Researcher: The target is an X-Tfes XVIPCD domain-containing protein from unclassified Stenotrophomonas: MPGHPDHALYEQIRDGVAALDAKHGRSFDAISERMSASLLVLAKDNDLSRVDHVVLSNATAQNPAGHTVFLVQGELNDPSHARASMPTAQAVQTPVEQSLQQYESVSQEAQQRAMSRELEQQSQEKQMQQEVRGRAASMG

The starting nanobody, numbered sequentially: QVQLQESGGGLVQAGGSLRLSCAVSGIILRFRKLYWYRQAPGKQRELVAIIKITGTTTYADSAKGRFTISRDNTKNTVYLQMDNLKPEDTAVYYCNALYDGVDYWGQGTQVTVSS

Structure prediction before any mutation:
């Protein structure tokens, strides 16, 4: 996986999880491995191309602090940043093997959907080119 | 063999509600995105809602605030709760999954919203 775009994405996620661990006085351990793999699936599922921050939710009236984990693409203070989230319990409880299967599934579907969009875009470009030629030539 | 089977359509008065179901066999929903589309007579099929692998949901503008997609992984079933229905929601509703390079579609379920 060296040189693969998802390798860099995964390393960014692992770095963010390690930073989160350190902030809470934790070492990077098996829980951190499960969270990192789950967050890789979350990033791919939500079309994030990089992860700049991994943060936990603040407490709310309904939920304690840390109930939700967020991935952020962009600056924390930038209102246009991209984000994705999932329940923290889900992220830390999902076995790494299941997350890797989910990762393969989401990556395969993303590639297959990208191929489908490429075909649709080419078809739309052909239709637009035909309409322009028809109007210019006044063809029937 | 992959099969998607919609149910729950019918005739409803404007302002009413319906809940559509999509029972899926041959694939495990925990590993797939699921889509709801609709097609009105004479119109192109349009996306209504997506539920992604990690549970994130996305809605077409026409559905936001009125429709809710959800999933029960133990029943391998996806739902579309439709509230505050309008005559323009009249269409055949389809669930869709992409598996191994192939788009699978259910047979569709008719939703008719009367004035």
């Amino acid at each position: 996986m060296p040189g693969h775009p998802d390798h860099a994405l995964y390393e960014q996620i692992r770095d963010g999880v390690a930073a989160l661990d350190a902030k809470h006085g934790r070492s990077f351990d098996a829980i951190s491995e499960r969270m990192s793999a789950s967050l890789l699936v979350l990033a791919k599922d939500n079309d994030l191309s990089r992860v700049d921050h991994v943060v936990l939710s603040n407490a709310t009236a309904q939920n304690p602090a840390g109930h939700t984990v967020f991935l952020v693409q962009g600056e924390l203070n930038d209102p246009s940043h991209a984000r994705a989230s999932m329940p923290t319990a889900q992220a830390v409880q999902t076995p790494v093997e299941q997350s890797l299967q989910q990762y393969e599934s989401v990556s395969q579907e993303a590639q297959q959907r990208a191929m489908s969009r490429e075909l649709e875009q080419q078809s739309q470009e052909k239709q637009m080119q035909q309409e322009v030629r028809g109007r210019a030539a006044s063809m029937g | 063999q992959v099969q998607l089977q919609e149910s729950g359509g019918g005739l409803v008065q404007a302002g009413g509600s319906l809940r559509l179901s999509c029972a899926v066999s041959g694939i495990i929903l925990r590993f797939r995105k699921l889509y709801w589309y609709r097609q009105a007579p004479g119109k192109q099929r349009e996306l209504v809602a997506i539920i992604k692998i990690t549970g994130t949901t996305t809605y077409a503008d026409s559905a936001k605030g009125r429709f809710t997609i959800s999933r029960d992984n133990t029943k391998n079933t996806v739902y579309l709760q439709m509230d505050n229905l309008k005559p323009e929601d009249t269409a055949v509703y389809y669930c869709n999954a992409l598996y191994d390079g192939v788009d699978y579609w259910g047979q569709g379920t008719q939703v008719t919203v009367s004035s």

Modeller: All structures and binding changes here are computed predictions, not observations.

Researcher: How does R30I/R32A fare, in the binder's CDR1?

Modeller: Arg30 rests against target Gln98 and hydrogen-bonds through its backbone to Gln102, while Arg32 grazes target Ser105. The candidate is far inferior to the start by the score. No reliable pose emerges, and those modest contacts don't explain why.

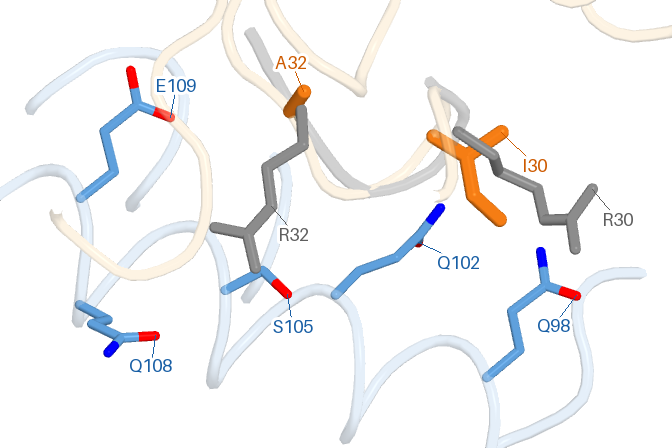
R30I/R32A overlaid on the starting pose near target Gln98, Gln102 and Ser105, with old side chains gray, new ones orange and target residues blue. In every panel, a dashed line is a polar contact in that particular model; a bond that most other predictions lack is treated as absent in the text.

Researcher: What about K52Y/N96Y?

Modeller: Lys52 in CDR2 hydrogen-bonds to target Asp45's backbone, and Asn96 in CDR3 to target Arg113. By the score this is far inferior, with no dependable placement. Bulky rings may fit these polar sites poorly.

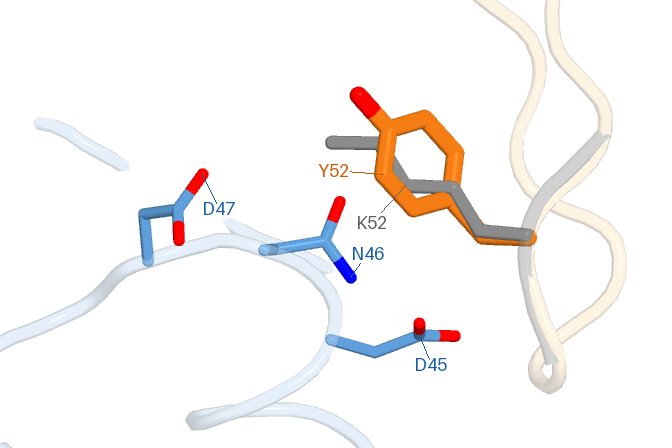
K52Y overlaid on the starting pose beside target Asp45 and Asn46.

Researcher: And F31T/I53Y/L98S, spanning all three loops?

Modeller: Phe31 lies against target Gln98, Gln101 and Gln102, Ile53 against target Gln102 and Val106, and Leu98 against target Glu109, Gln112 and Arg113. The result is far inferior, its pose uncertain. Shrinking two hydrophobic side chains while enlarging another probably spoils the fit.

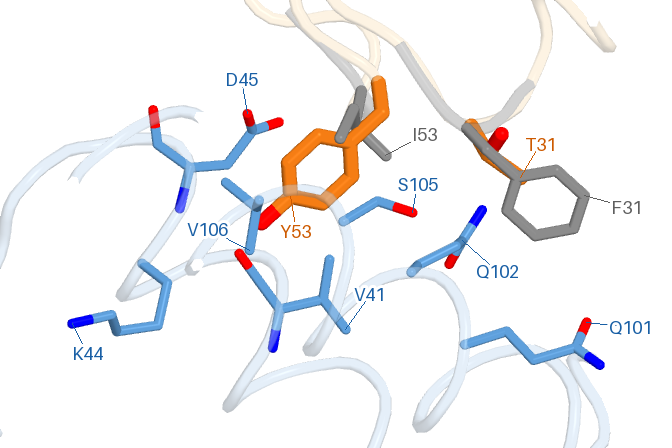
I53Y and F31T overlaid on the starting pose near target Gln101, Gln102 and Val106.

Researcher: What does F31L/K33E do?

Modeller: Phe31 covers those target glutamines, and Lys33 leans on target Glu109. The score rates it far inferior, and docking is unresolved. Glu109 may repel the new glutamate, though losing the ring could also matter.

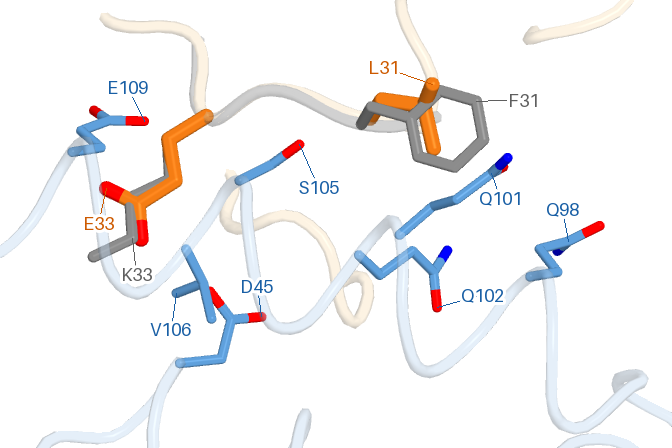
F31L/K33E overlaid on the starting pose near target Gln98, Gln101, Gln102 and Glu109.

Researcher: How about Y35D/N96S/G101S?

Modeller: Tyr35 hydrogen-bonds to target Glu109 and Arg113, Asn96 to Arg113, and Gly101's backbone to target Gln112. This candidate is far inferior, without a trustworthy pose. Shorter side chains at 35 and 96 may fall short of their partners.

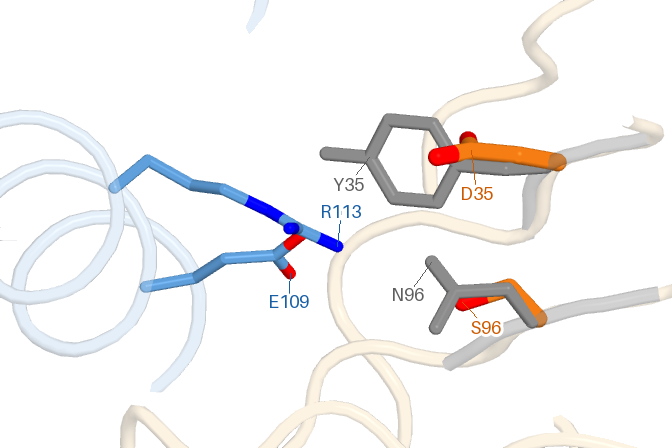
Y35D and N96S overlaid on the starting pose beside target Glu109 and Arg113.

Researcher: What happens with R30I/K33R?

Modeller: Arg30 meets target Gln98 and Gln102, and Lys33 only target Glu109. Superior by the score, this becomes the reference. Ile30 preserves both contacts. Arg33 still touches Glu109 but adds a salt bridge and a hydrogen bond to target Asp45, the latter to its backbone. Spanning two acidic residues plausibly helps, though the mutations arrive together.

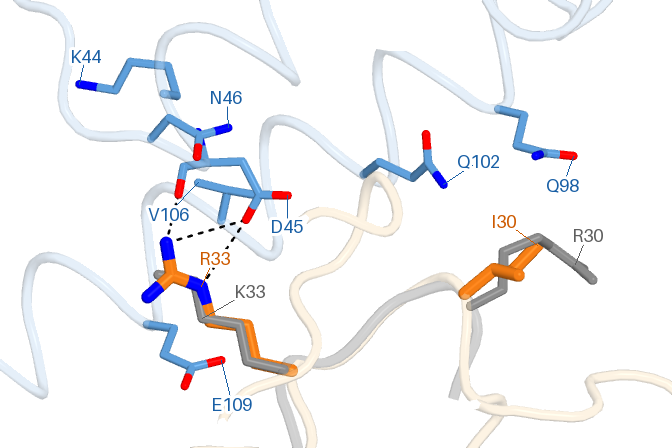
K33R and R30I with target Asp45, Gln98, Gln102 and Glu109.

Researcher: And F31Y/L34V on top of that?

Modeller: Phe31 sits on the target's glutamine patch, whereas Leu34 makes no lasting contact. The pair is superior and joins the reference. Tyr31 keeps the ring packing, hydrogen-bonds to target Gln101 and gains a backbone bond to target Ser105. A hydroxyl likely suits this polar surface; Val34 stays off the target, its share unknown.

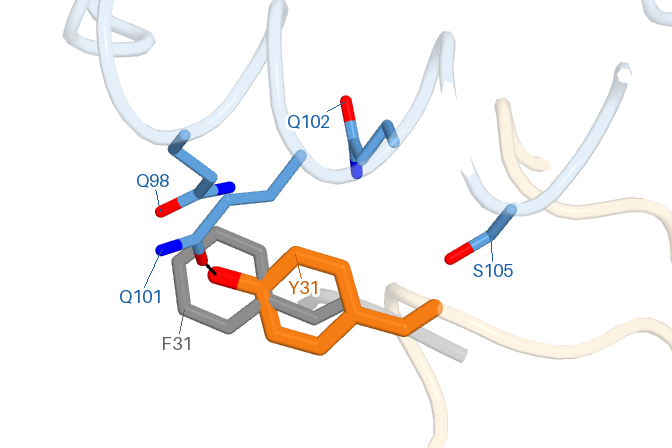
F31Y among target Gln98, Gln101, Gln102 and Ser105.

Researcher: What of I53K/T54H in CDR2?

Modeller: Both original residues hydrogen-bond to target Asp45. Ile53 also touches target Gln102, Ser105 and Val106, and Thr54 nestles against target Val41 and Leu42. The outcome is far inferior, with no credible pose. This partly hydrophobic site may not accommodate larger polar side chains.

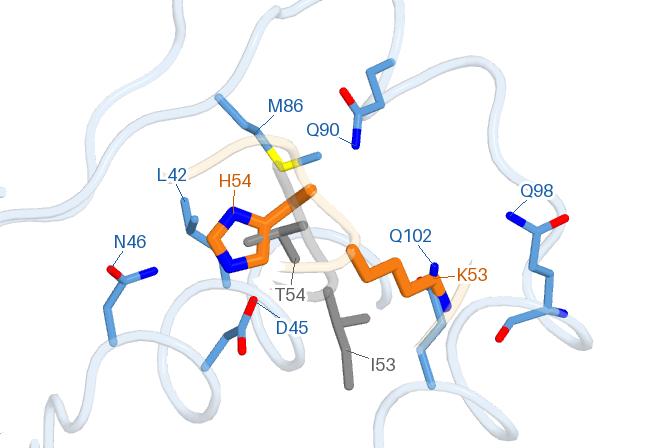
T54H and I53K overlaid on the reference pose near target Leu42, Asp45 and Gln102.

Researcher: Where does R33Y/G101T land?

Modeller: Arg33 spans target Asp45 and Glu109, while Gly101 now only brushes target Gln112. It lands far inferior by the score. Tyr33 hydrogen-bonds to Asp45 but cannot form a salt bridge, and Thr101 adds little. The binder shifts, and its Thr54 loses a backbone bond to target Gln90. The missing charge is a likely contributor.

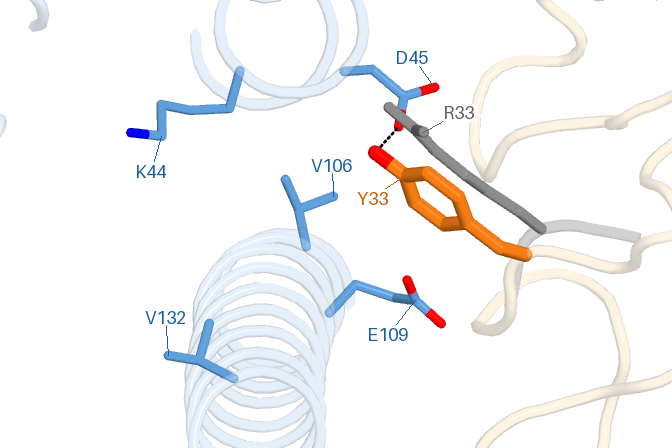
R33Y between target Asp45 and Glu109.

Researcher: How does T58E/D100N/D103E compare?

Modeller: Thr58 in CDR2 and Asp100 in CDR3 have no persistent target partner, and Asp103 only skims target Arg113 in the reference. The score finds it superior, so all three mutations carry forward. Glu103 forms a salt bridge with Arg113, presumably through its longer reach. Glu58 and Asn100 remain unengaged, but indirect effects are possible.

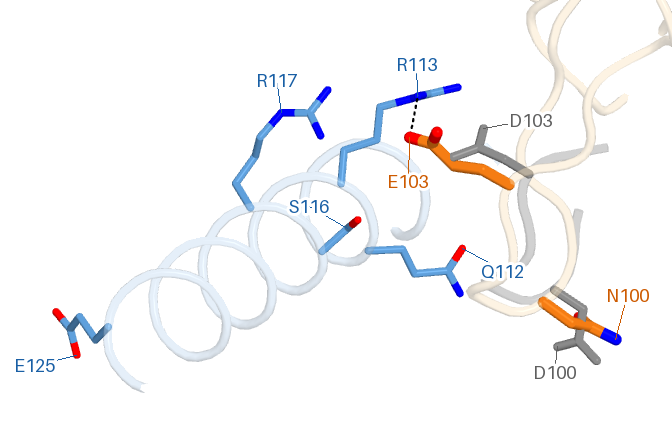
D103E and D100N near target Gln112 and Arg113.

Researcher: What about I28S/L98V?

Modeller: Ile28 in CDR1 has no stable contact, while Leu98 lies along target Glu109, Gln112 and Arg113. This one is inferior. Ser28 stays unengaged, Val98 reaches only Glu109, and CDR2 loses packing against target Ser105 and Asp45. Valine may be too short to cover this stretch of helix.

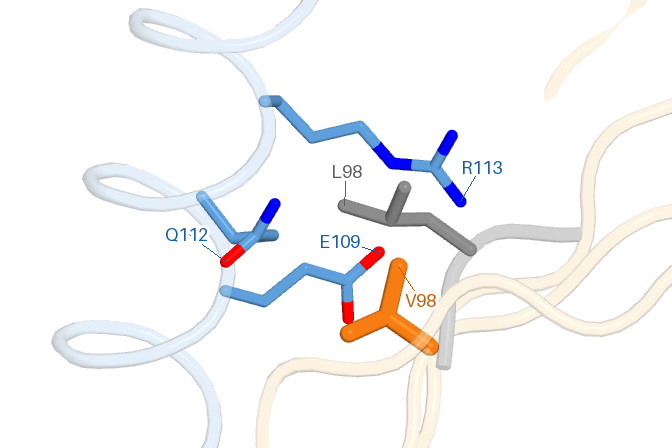
L98V beside target Glu109, Gln112 and Arg113.

Researcher: And R32A/T56G/L98V?

Modeller: Arg32 now hydrogen-bonds to target Ser105, Thr56 to target Asn46, and Leu98 covers the same helix. The score is about level, so the reference stays. Ala32 and Gly56 lose their contacts, and Val98 keeps only Glu109. New links may compensate: binder Arg33 forms a salt bridge with target Glu109, Lys52 switches to target Asn46, and Asn100's backbone reaches target Ser105.

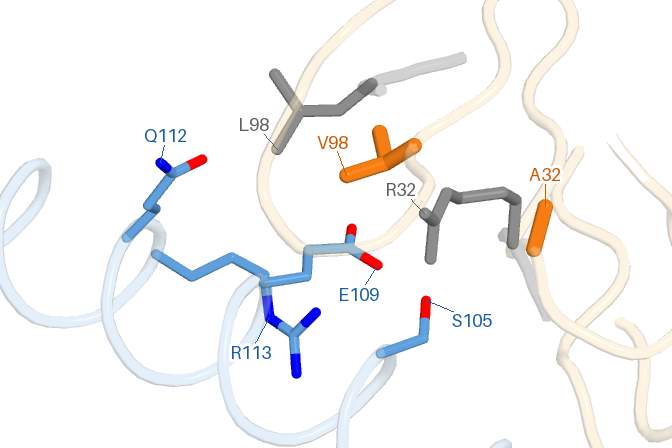
L98V and R32A with target Ser105, Glu109, Gln112 and Arg113.

Researcher: What does Y35W/N96R give?

Modeller: Tyr35 and Asn96 both hydrogen-bond to target Arg113, and Tyr35 also to target Glu109. It comes out inferior. Neither replacement holds a contact, and CDR1's bonds to target Ser105 disappear. Tryptophan lacks the hydroxyl, and Arg113 may repel another arginine.

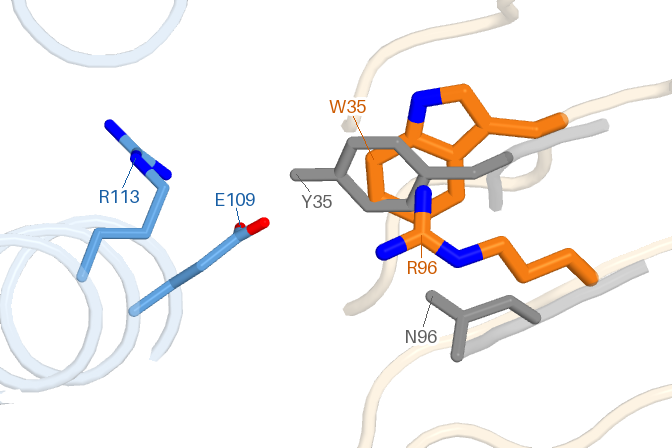
Y35W/N96R near target Glu109 and Arg113.

Researcher: And T56G/L98V, keeping Arg32?

Modeller: Thr56 holds target Asn46, and Leu98 spans target Glu109, Gln112 and Arg113. By the score, the pair is inferior. Gly56 loses Asn46 and Val98 again touches only Glu109. Binder Lys52 still switches to Asn46, but the new links from Arg33 and Asn100 are absent. R32A therefore seems to offset the losses in this background.

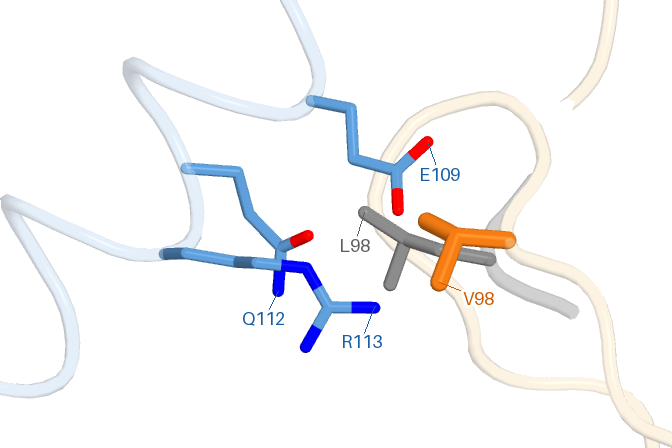
L98V against target Glu109, Gln112 and Arg113.

Researcher: How does Y31L/L98F do?

Modeller: Tyr31 covers the target glutamines and hydrogen-bonds to Gln101, while Leu98 reaches along to target Arg113. The candidate proves far inferior. Leu31 gives up Gln98 and the Gln101 bond, and Phe98 misses Arg113. Hydrophobicity alone is apparently not enough, though the two effects can't be separated.

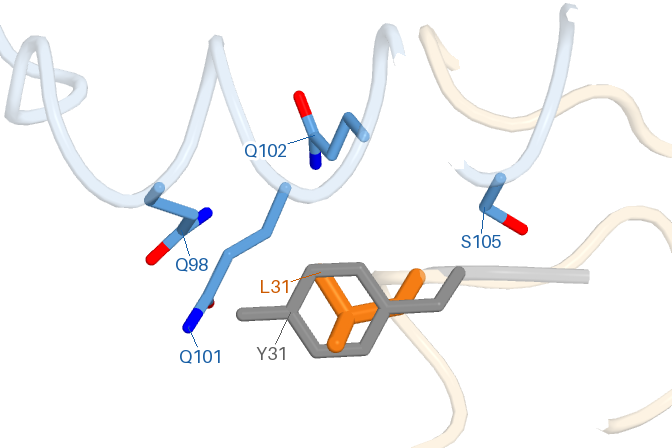
Y31L beside target Gln98, Gln101, Gln102 and Ser105.

Researcher: Which design is best overall?

Modeller: The reference carrying R30I/F31Y/K33R/L34V/T58E/D100N/D103E is far superior to the start by the score, with a confidently predicted interface: QVQLQESGGGLVQAGGSLRLSCAVSGIILIYRRVYWYRQAPGKQRELVAIIKITGTTEYADSAKGRFTISRDNTKNTVYLQMDNLKPEDTAVYYCNALYNGVEYWGQGTQVTVSS

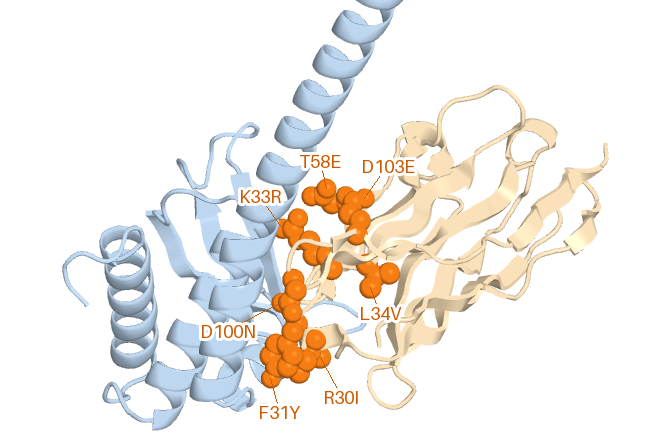
The final complex, with the target pale blue, the binder pale orange and side chains that differ from the start as orange spheres.

Researcher: What does this target want from a binder?

Modeller: The predictions favor gripping both the target's Asp45 region and its helix from Gln98 to Arg113. On the binder, that means tyrosine at 31 for the glutamine patch and arginine at 33 between Asp45 and Glu109. Binder Tyr35, Asn96 and Glu103 give target Arg113 polar partners, with Leu98 packed alongside. In CDR2, Lys52 and compact Ile53, Thr54 and Thr56 hold target Asp45 and Asn46.

The predictions disfavor losing the ring at binder position 31 or the positive charge at 33, adding bulk at 52 to 54, and resizing 35, 96 or 98. Since these mutations come in combinations, each single-position preference remains an inference.